The starting design is an antibody Fv directed at the protein component of ribonuclease P from Bacteroidota. Structures and binding effects here are model predictions, so experiments could show otherwise. Numbering runs sequentially along each chain.

Target: MERPLSAVPDQQFPKRERLTSKKKIEELFKKGSSVYLYPFRLQYLPGPPADDARPEVLFSVSKRYFKRAVDRNLIRRRLREAYRTSRAELLGGVPPAKLPACVAFVYTAKEPLAFDLLKKKLILVWQRMLLQEEPPKSSSK

Starting design: VH: EVQLQQSGAELVRPGASVKLSCTASGFSITNAEIHWVKQRPEQGLEWIGRIEPRNDRKRYAPKFQDKATITADTSSNTAYLQLSSLTSEDTAVYYCTRIDRFDPPGFDYWGQGTTLTVSS VL: DIQMTQTTSSLSASLGDRVTISCRASQDIDIMLNWYQQKPDGTVKLLIYYAKDLESGVPSRFSGSGSGTDYSLTISNLEQEDIATYFCQQSFSFSWTFGGGTKLEIK

In silico complex, binder last:
């Protein structure tokens, strides 16, 4: 078994999983659904993902709350790292039909949060997204 | 400037249906969620439900799933609340409100309210 | 559903006073709590989100605090325009709920 290279970000969050298409980003924010858990709003399109059951992911930090680019870049780096190190847990045991096609993690807090808290919250808001897509039990309509 | 303009007061009979409107200006409802809130004297505020006009996805409070239908028309920038099988319990002021899709989940702009009276 | 309780339904205070309005959730809502002001004419304004963050344009005499299940809104240096009913609201669950409201009067 080849041992994976440690600390190679592109191998664990490769370019194909990064949502960069202008057309797809526009569709995500034009038609996507939202879920909330402090400090996140997740904007997502329902799945399945196009390739390998791997969602495309974007991390957004508002200039409104963070005027300095260095501060925004720090937060985005922490979010990417939290996602990268959680991906097995986020995807594990989830049928491809229940995974989103693409997701934006929109950071809505006014202050940077520590990595461990960000990672915990990222996992929870992802689980909340999956729960929102479960059909409700039959209701009279 | 952001505004939500609601339709005028309604007087309706028990058993009827009514459709209330909420027209947005200063923003596109496709950039927001539109929520509806009921207020009766002595009973405070009750969240009815929401629509995401951009994708027509809806969610209702369990109490209102069989009472309310929320819709939107993106071409007229208008959301609607339809209430069916009206009873005296439906007499209230109904507010529409919004959440901007990039903001924390808080109702930052409210309509002026529509008074609904259900009377024989 | 998460029940939101404001045990004080009505509160009288003098101009210049510091008042505190309490709100309790039936379970941990992880600071996903908003405060609203409803004026006597029915107009509603968002004051605070995420338990403590002031909405743009809200005077700094308003402040929020709390975590878990216990939250509060404080108004320092009470002014005539602060006559209103104040509601807390949780945005943690999929079915959002409001507290019963606290009516603030100037004596």

Heavy-chain CDR-H2 lies along target residues K30 to S34, while CDR-H3 reaches target F29, Y36, R41 and R64. The light chain covers target Y36, L37 and Y38, with further contacts to target K110, K121 and R128.

The first mutant, heavy-chain G106M, replaces a CDR-H3 glycine that has no stable contact with the target. Following this edit, the target is predicted to be bound better, and the mutant becomes the running best. The methionine only grazes target Y65, so the contacts explain little; a side chain here may help steady the loop.

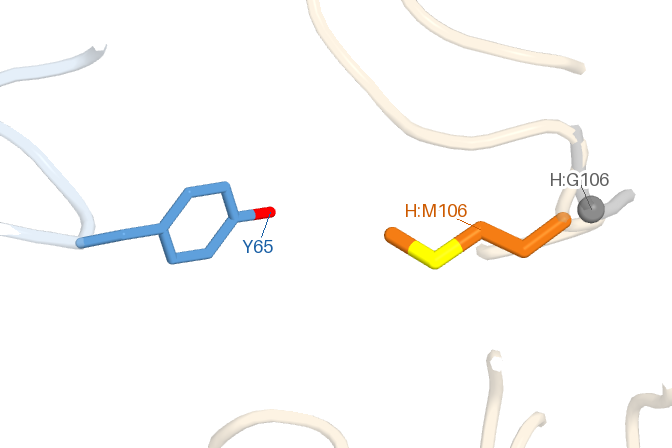
Heavy-chain G106M near target Y65, with the old side chain gray, the new one orange and target residues blue. The close-ups each come from a single predicted structure, whose polar contacts are dashed; the discussion ignores those that don't recur across predictions.

Light-chain F92Y alters a CDR-L3 ring that rests on target L37 while its backbone hydrogen-bonds to target R128. The swap is expected to leave an equally good binder and is not kept. Both contacts persist, and the added hydroxyl finds no partner on the target.

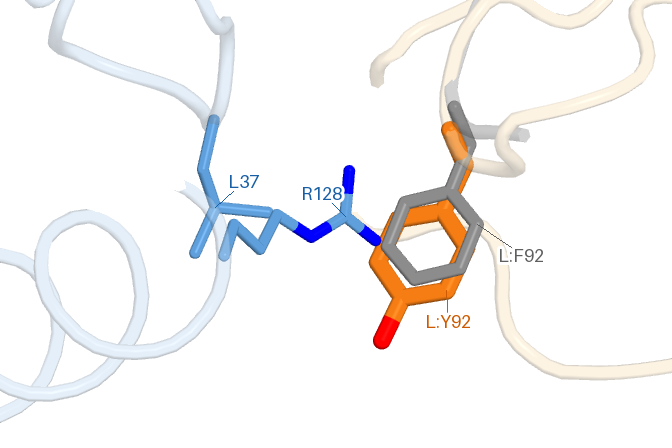
Light-chain F92Y beside target L37 and R128.

Heavy-chain R101F comes with light-chain F94E. In the running best, the arginine only brushes target F29 and R41, and the phenylalanine has no lasting contact. This variant is a stronger predicted binder, and both edits are carried forward. Heavy-chain F101 packs against target F29, R41 and Q43, and its backbone hydrogen-bonds to that arginine; light-chain E94 just reaches target Q132. A neutral ring plausibly suits this spot better than a positive charge beside target R41, although neither edit is tested alone.

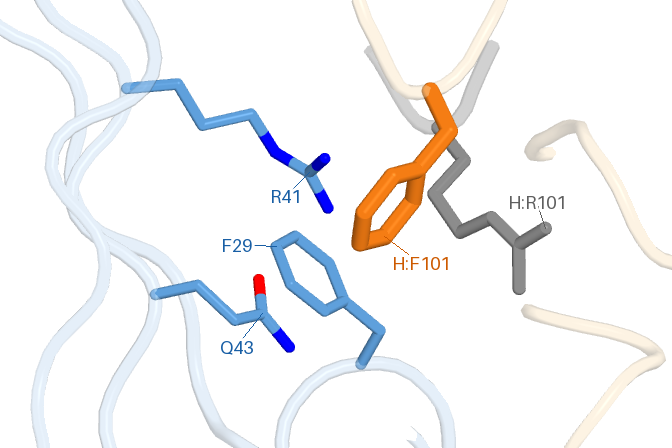
Heavy-chain R101F among target F29, R41 and Q43.

Heavy-chain N55L and light-chain E94T remove an asparagine bonded to the backbone of target K30 and the glutamate near target Q132. Computed affinity falls sharply, and the pair is dropped. The leucine leans on target K31 but cannot hydrogen-bond through its side chain, and the threonine makes no stable contact. Heavy-chain R57 also loses a bond to the target backbone, so a disrupted CDR-H2 network is one possible cause.

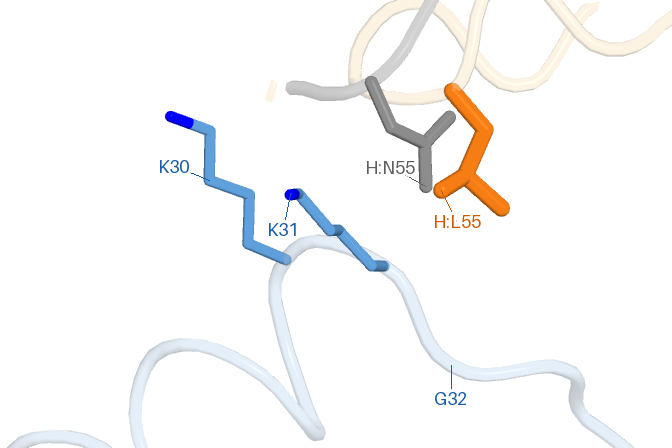
Heavy-chain N55L beside target K30, K31 and G32.

Heavy-chain F101Y adds a hydroxyl to the ring lying against target F29, R41 and Q43. In silico this looks like a downgrade, and the phenylalanine stays. The tyrosine holds on to target R41 but loses the other two residues, suggesting that the site accommodates a polar tip poorly.

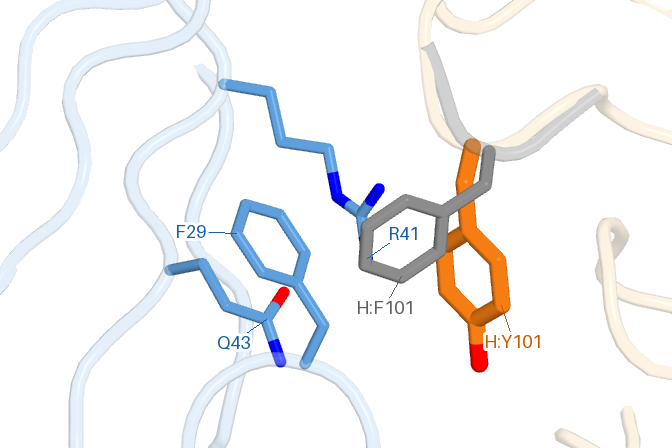
Heavy-chain F101Y with target F29, R41 and Q43.

Light-chain I31Y/Y50W enlarges two residues that flank target Y38; the tyrosine also packs against and hydrogen-bonds to target T108. The target is predicted to be bound worse than by the running best, which stands. Both new rings still meet target Y38, and the tryptophan keeps the hydrogen bond while trading packing on target T108 for target P39. The extra bulk may fit less well.

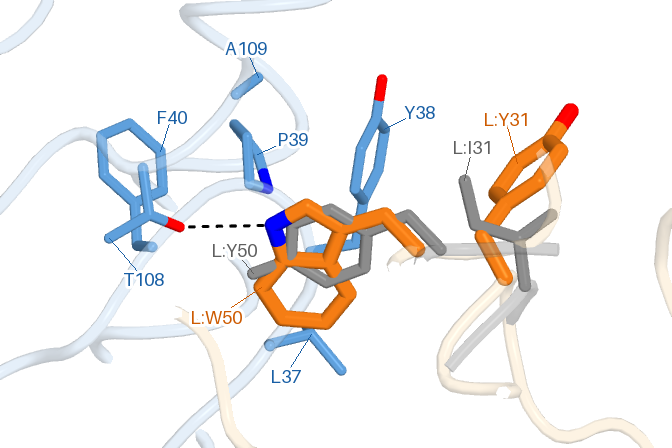
Light-chain I31Y/Y50W around target Y38, P39 and T108.

Heavy-chain F102L and light-chain I31V shrink side chains that touch target F29 and Y38, respectively. Swapping them in leaves a weaker modelled binder, and neither is retained. Both contacts survive and the leucine also reaches target V106, but the pose shifts and CDR-H2 rearranges its hydrogen bonds. Ring-to-ring packing with target F29 may help fix the binder's position.

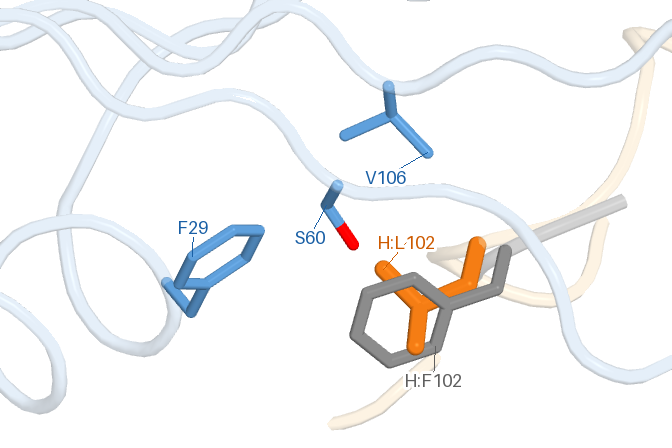
Heavy-chain F102L near target F29, S60 and V106.

Heavy-chain E33L/M106S replaces a CDR-H1 glutamate hydrogen-bonded to target Y36 and the methionine that skims target R64 and Y65. This variant is a weaker predicted binder and is set aside. The leucine makes only glancing contact with target Y36 and R41, and the serine has no stable partner. Salt bridges from heavy-chain D108 and light-chain E55 to target R64 both disappear, which would fit a supporting role for the methionine, though either edit could be responsible.

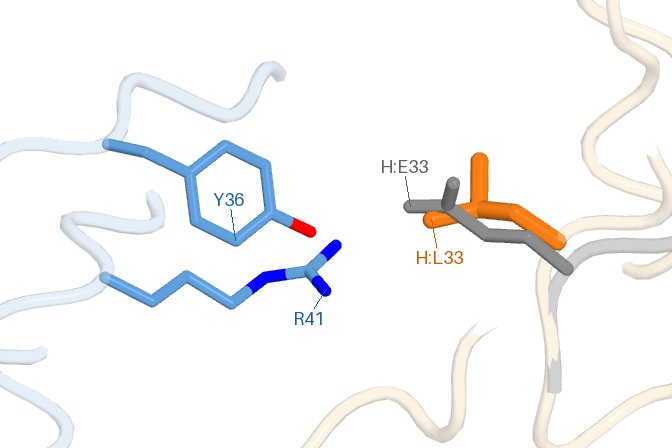
Heavy-chain E33L near target Y36 and R41.

Heavy-chain R54G/R57T removes two arginines that hydrogen-bond to the target backbone, the first at F29 and the second at K31 and G32. Computed affinity holds roughly steady, and the running best is unchanged. The replacements hardly touch the target, but heavy-chain N55 takes up the backbone of target K31 and G32. That, with relief of the repulsion between heavy-chain R54 and target R41, may offset the losses.

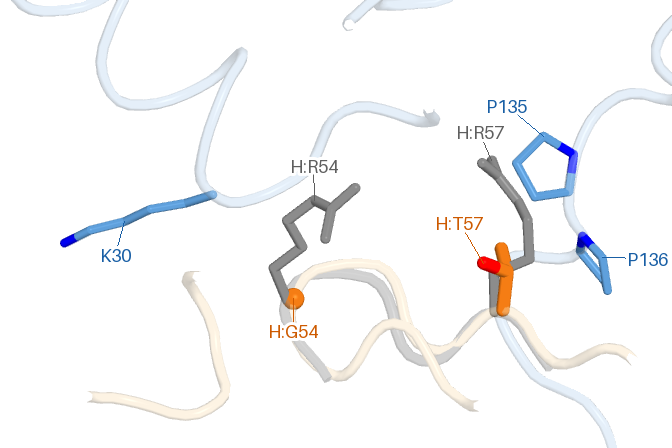
Heavy-chain R54G/R57T near target K30, P135 and P136, with the old binder laid onto the new pose.

Heavy-chain F101W is paired with light-chain I31V, changing the ring on target F29, R41 and Q43 and the isoleucine on target Y38. The calculation points to a downgrade, so both are discarded. The valine keeps its contact, while the tryptophan retains target F29 and R41 but misses Q43. The larger ring may seat less well than phenylalanine.

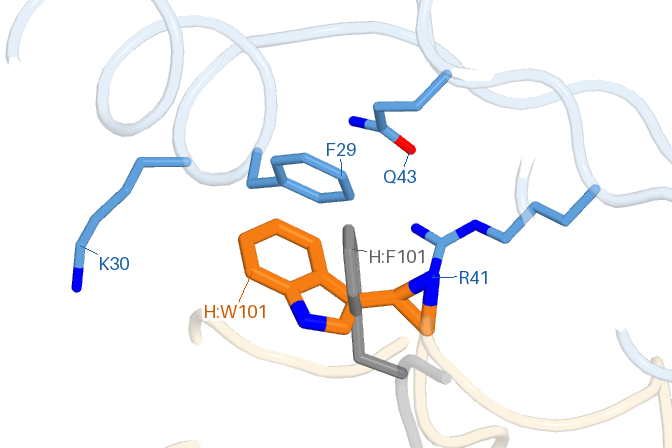
Heavy-chain F101W among target F29, K30, R41 and Q43.

Light-chain E55D shortens a CDR-L2 acid that forms a salt bridge with target R64. The target is expected to be bound about as well as before, and the edit is not adopted. The aspartate loses the bridge, which appears dispensable, perhaps because heavy-chain acids also engage that arginine.

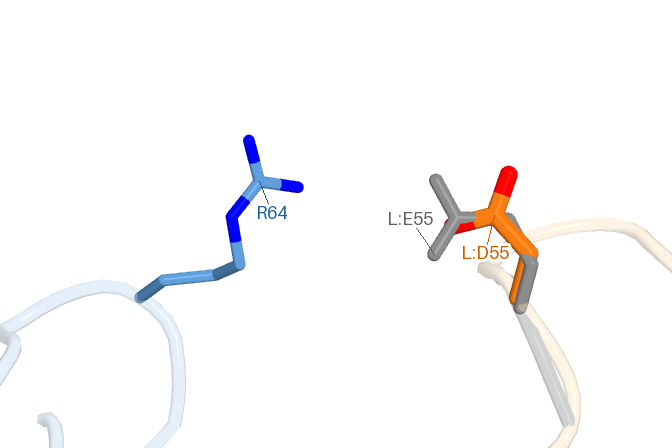
Light-chain E55D near target R64.

Heavy-chain E33W and light-chain Y49F replace the glutamate bonded to target Y36 and a framework tyrosine resting on target Y65. The swap yields a stronger predicted binder, which becomes the running best. The tryptophan packs against target R41, and the phenylalanine keeps the contact with target Y65. A broad aromatic face suits arginine and may supply packing that leucine could not, but the two edits are not separated.

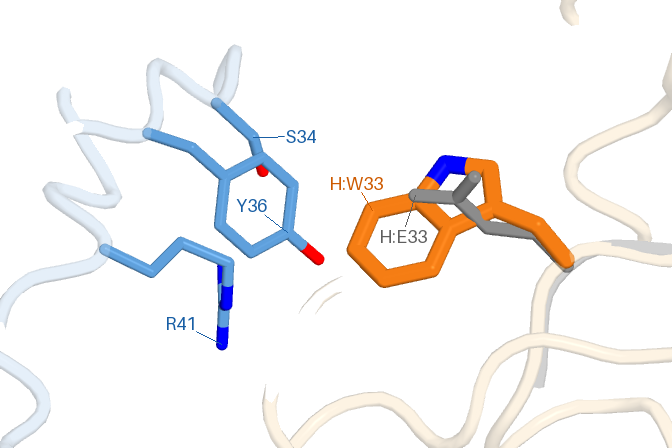
Heavy-chain E33W beside target S34, Y36 and R41.

Heavy-chain P105Y and light-chain L54D change a CDR-H3 proline lying on target Y36 and a leucine whose backbone hydrogen-bonds to target K110. This variant is predicted to bind far more weakly and is rejected. It cannot be placed reliably on the target, so its contacts are unknown. Tyrosine could crowd the interface or loosen the loop, and aspartate could disturb CDR-L2.

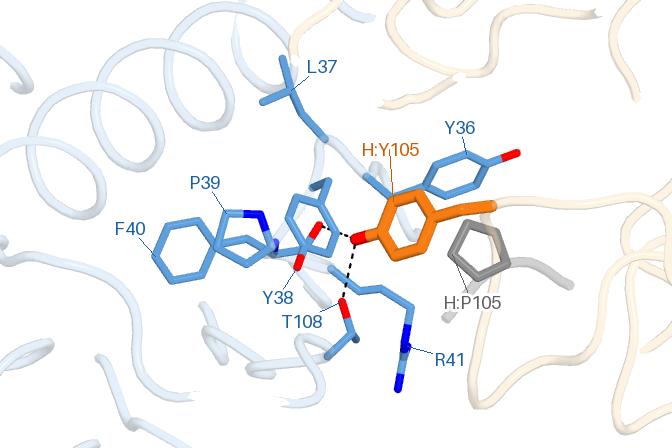
Heavy-chain P105Y with target Y36 to R41 and T108.

Light-chain I31V, now alone, trims the isoleucine against target Y38. Modelled affinity is essentially unchanged, and isoleucine stays. Valine makes the same contact, which suggests that the earlier losses involving this edit came mainly from heavy-chain F102L and F101W.

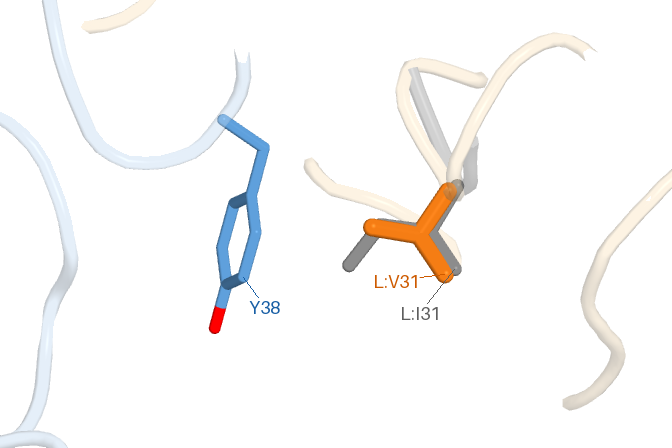
Light-chain I31V against target Y38.

Heavy-chain F101N and light-chain F49H put polar residues in place of two phenyl rings, one on target F29, R41 and Q43 and the other on target Y65. In silico this is a large downgrade, and neither edit is kept. The asparagine retains only the backbone bond to target R41, while the histidine hydrogen-bonds to target Y65 instead of packing. Heavy-chain W33 also loses target R41, so the aromatic packing around that arginine seems to unravel.

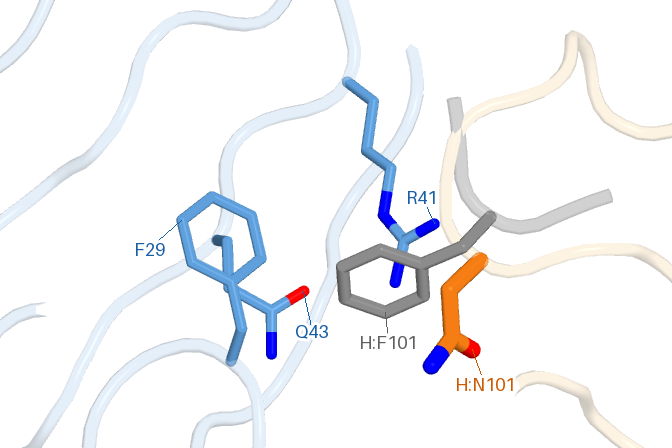
Heavy-chain F101N with target F29, R41 and Q43.

The overall best design carries heavy-chain E33W/R101F/G106M and light-chain Y49F/F94E. It is predicted to bind far better than the starting design, with a confidently modelled interface.

Final design: VH: EVQLQQSGAELVRPGASVKLSCTASGFSITNAWIHWVKQRPEQGLEWIGRIEPRNDRKRYAPKFQDKATITADTSSNTAYLQLSSLTSEDTAVYYCTRIDFFDPPMFDYWGQGTTLTVSS VL: DIQMTQTTSSLSASLGDRVTISCRASQDIDIMLNWYQQKPDGTVKLLIFYAKDLESGVPSRFSGSGSGTDYSLTISNLEQEDIATYFCQQSFSESWTFGGGTKLEIK

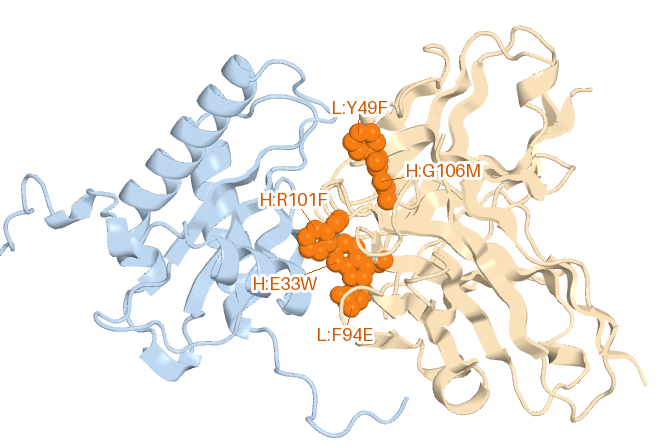
The whole final complex, with the target pale blue, the binder pale orange and side chains that differ from the start as orange spheres.

The predictions favor aromatic packing around target F29 and R41. Phenylalanine is the preferred residue at heavy-chain 101, where tyrosine does worse alone and tryptophan and asparagine do worse in paired edits. The best design adds heavy-chain F102 and W33 to this patch, keeps heavy-chain P105 on target Y36, and surrounds target Y38 with light-chain I31, M32 and Y50. Heavy-chain M106 is favored over glycine despite little direct contact.

Around this core, the models favor a hydrogen-bonding side chain at heavy-chain 55, acids near target R64 and a phenyl ring at light-chain 49. Light-chain 31, 55 and 92 tolerate conservative swaps, and heavy-chain R54 and R57 can be given up together. Larger rings around target Y38, polar replacements for the packing phenylalanines, and the combination of heavy-chain P105Y with light-chain L54D are best avoided.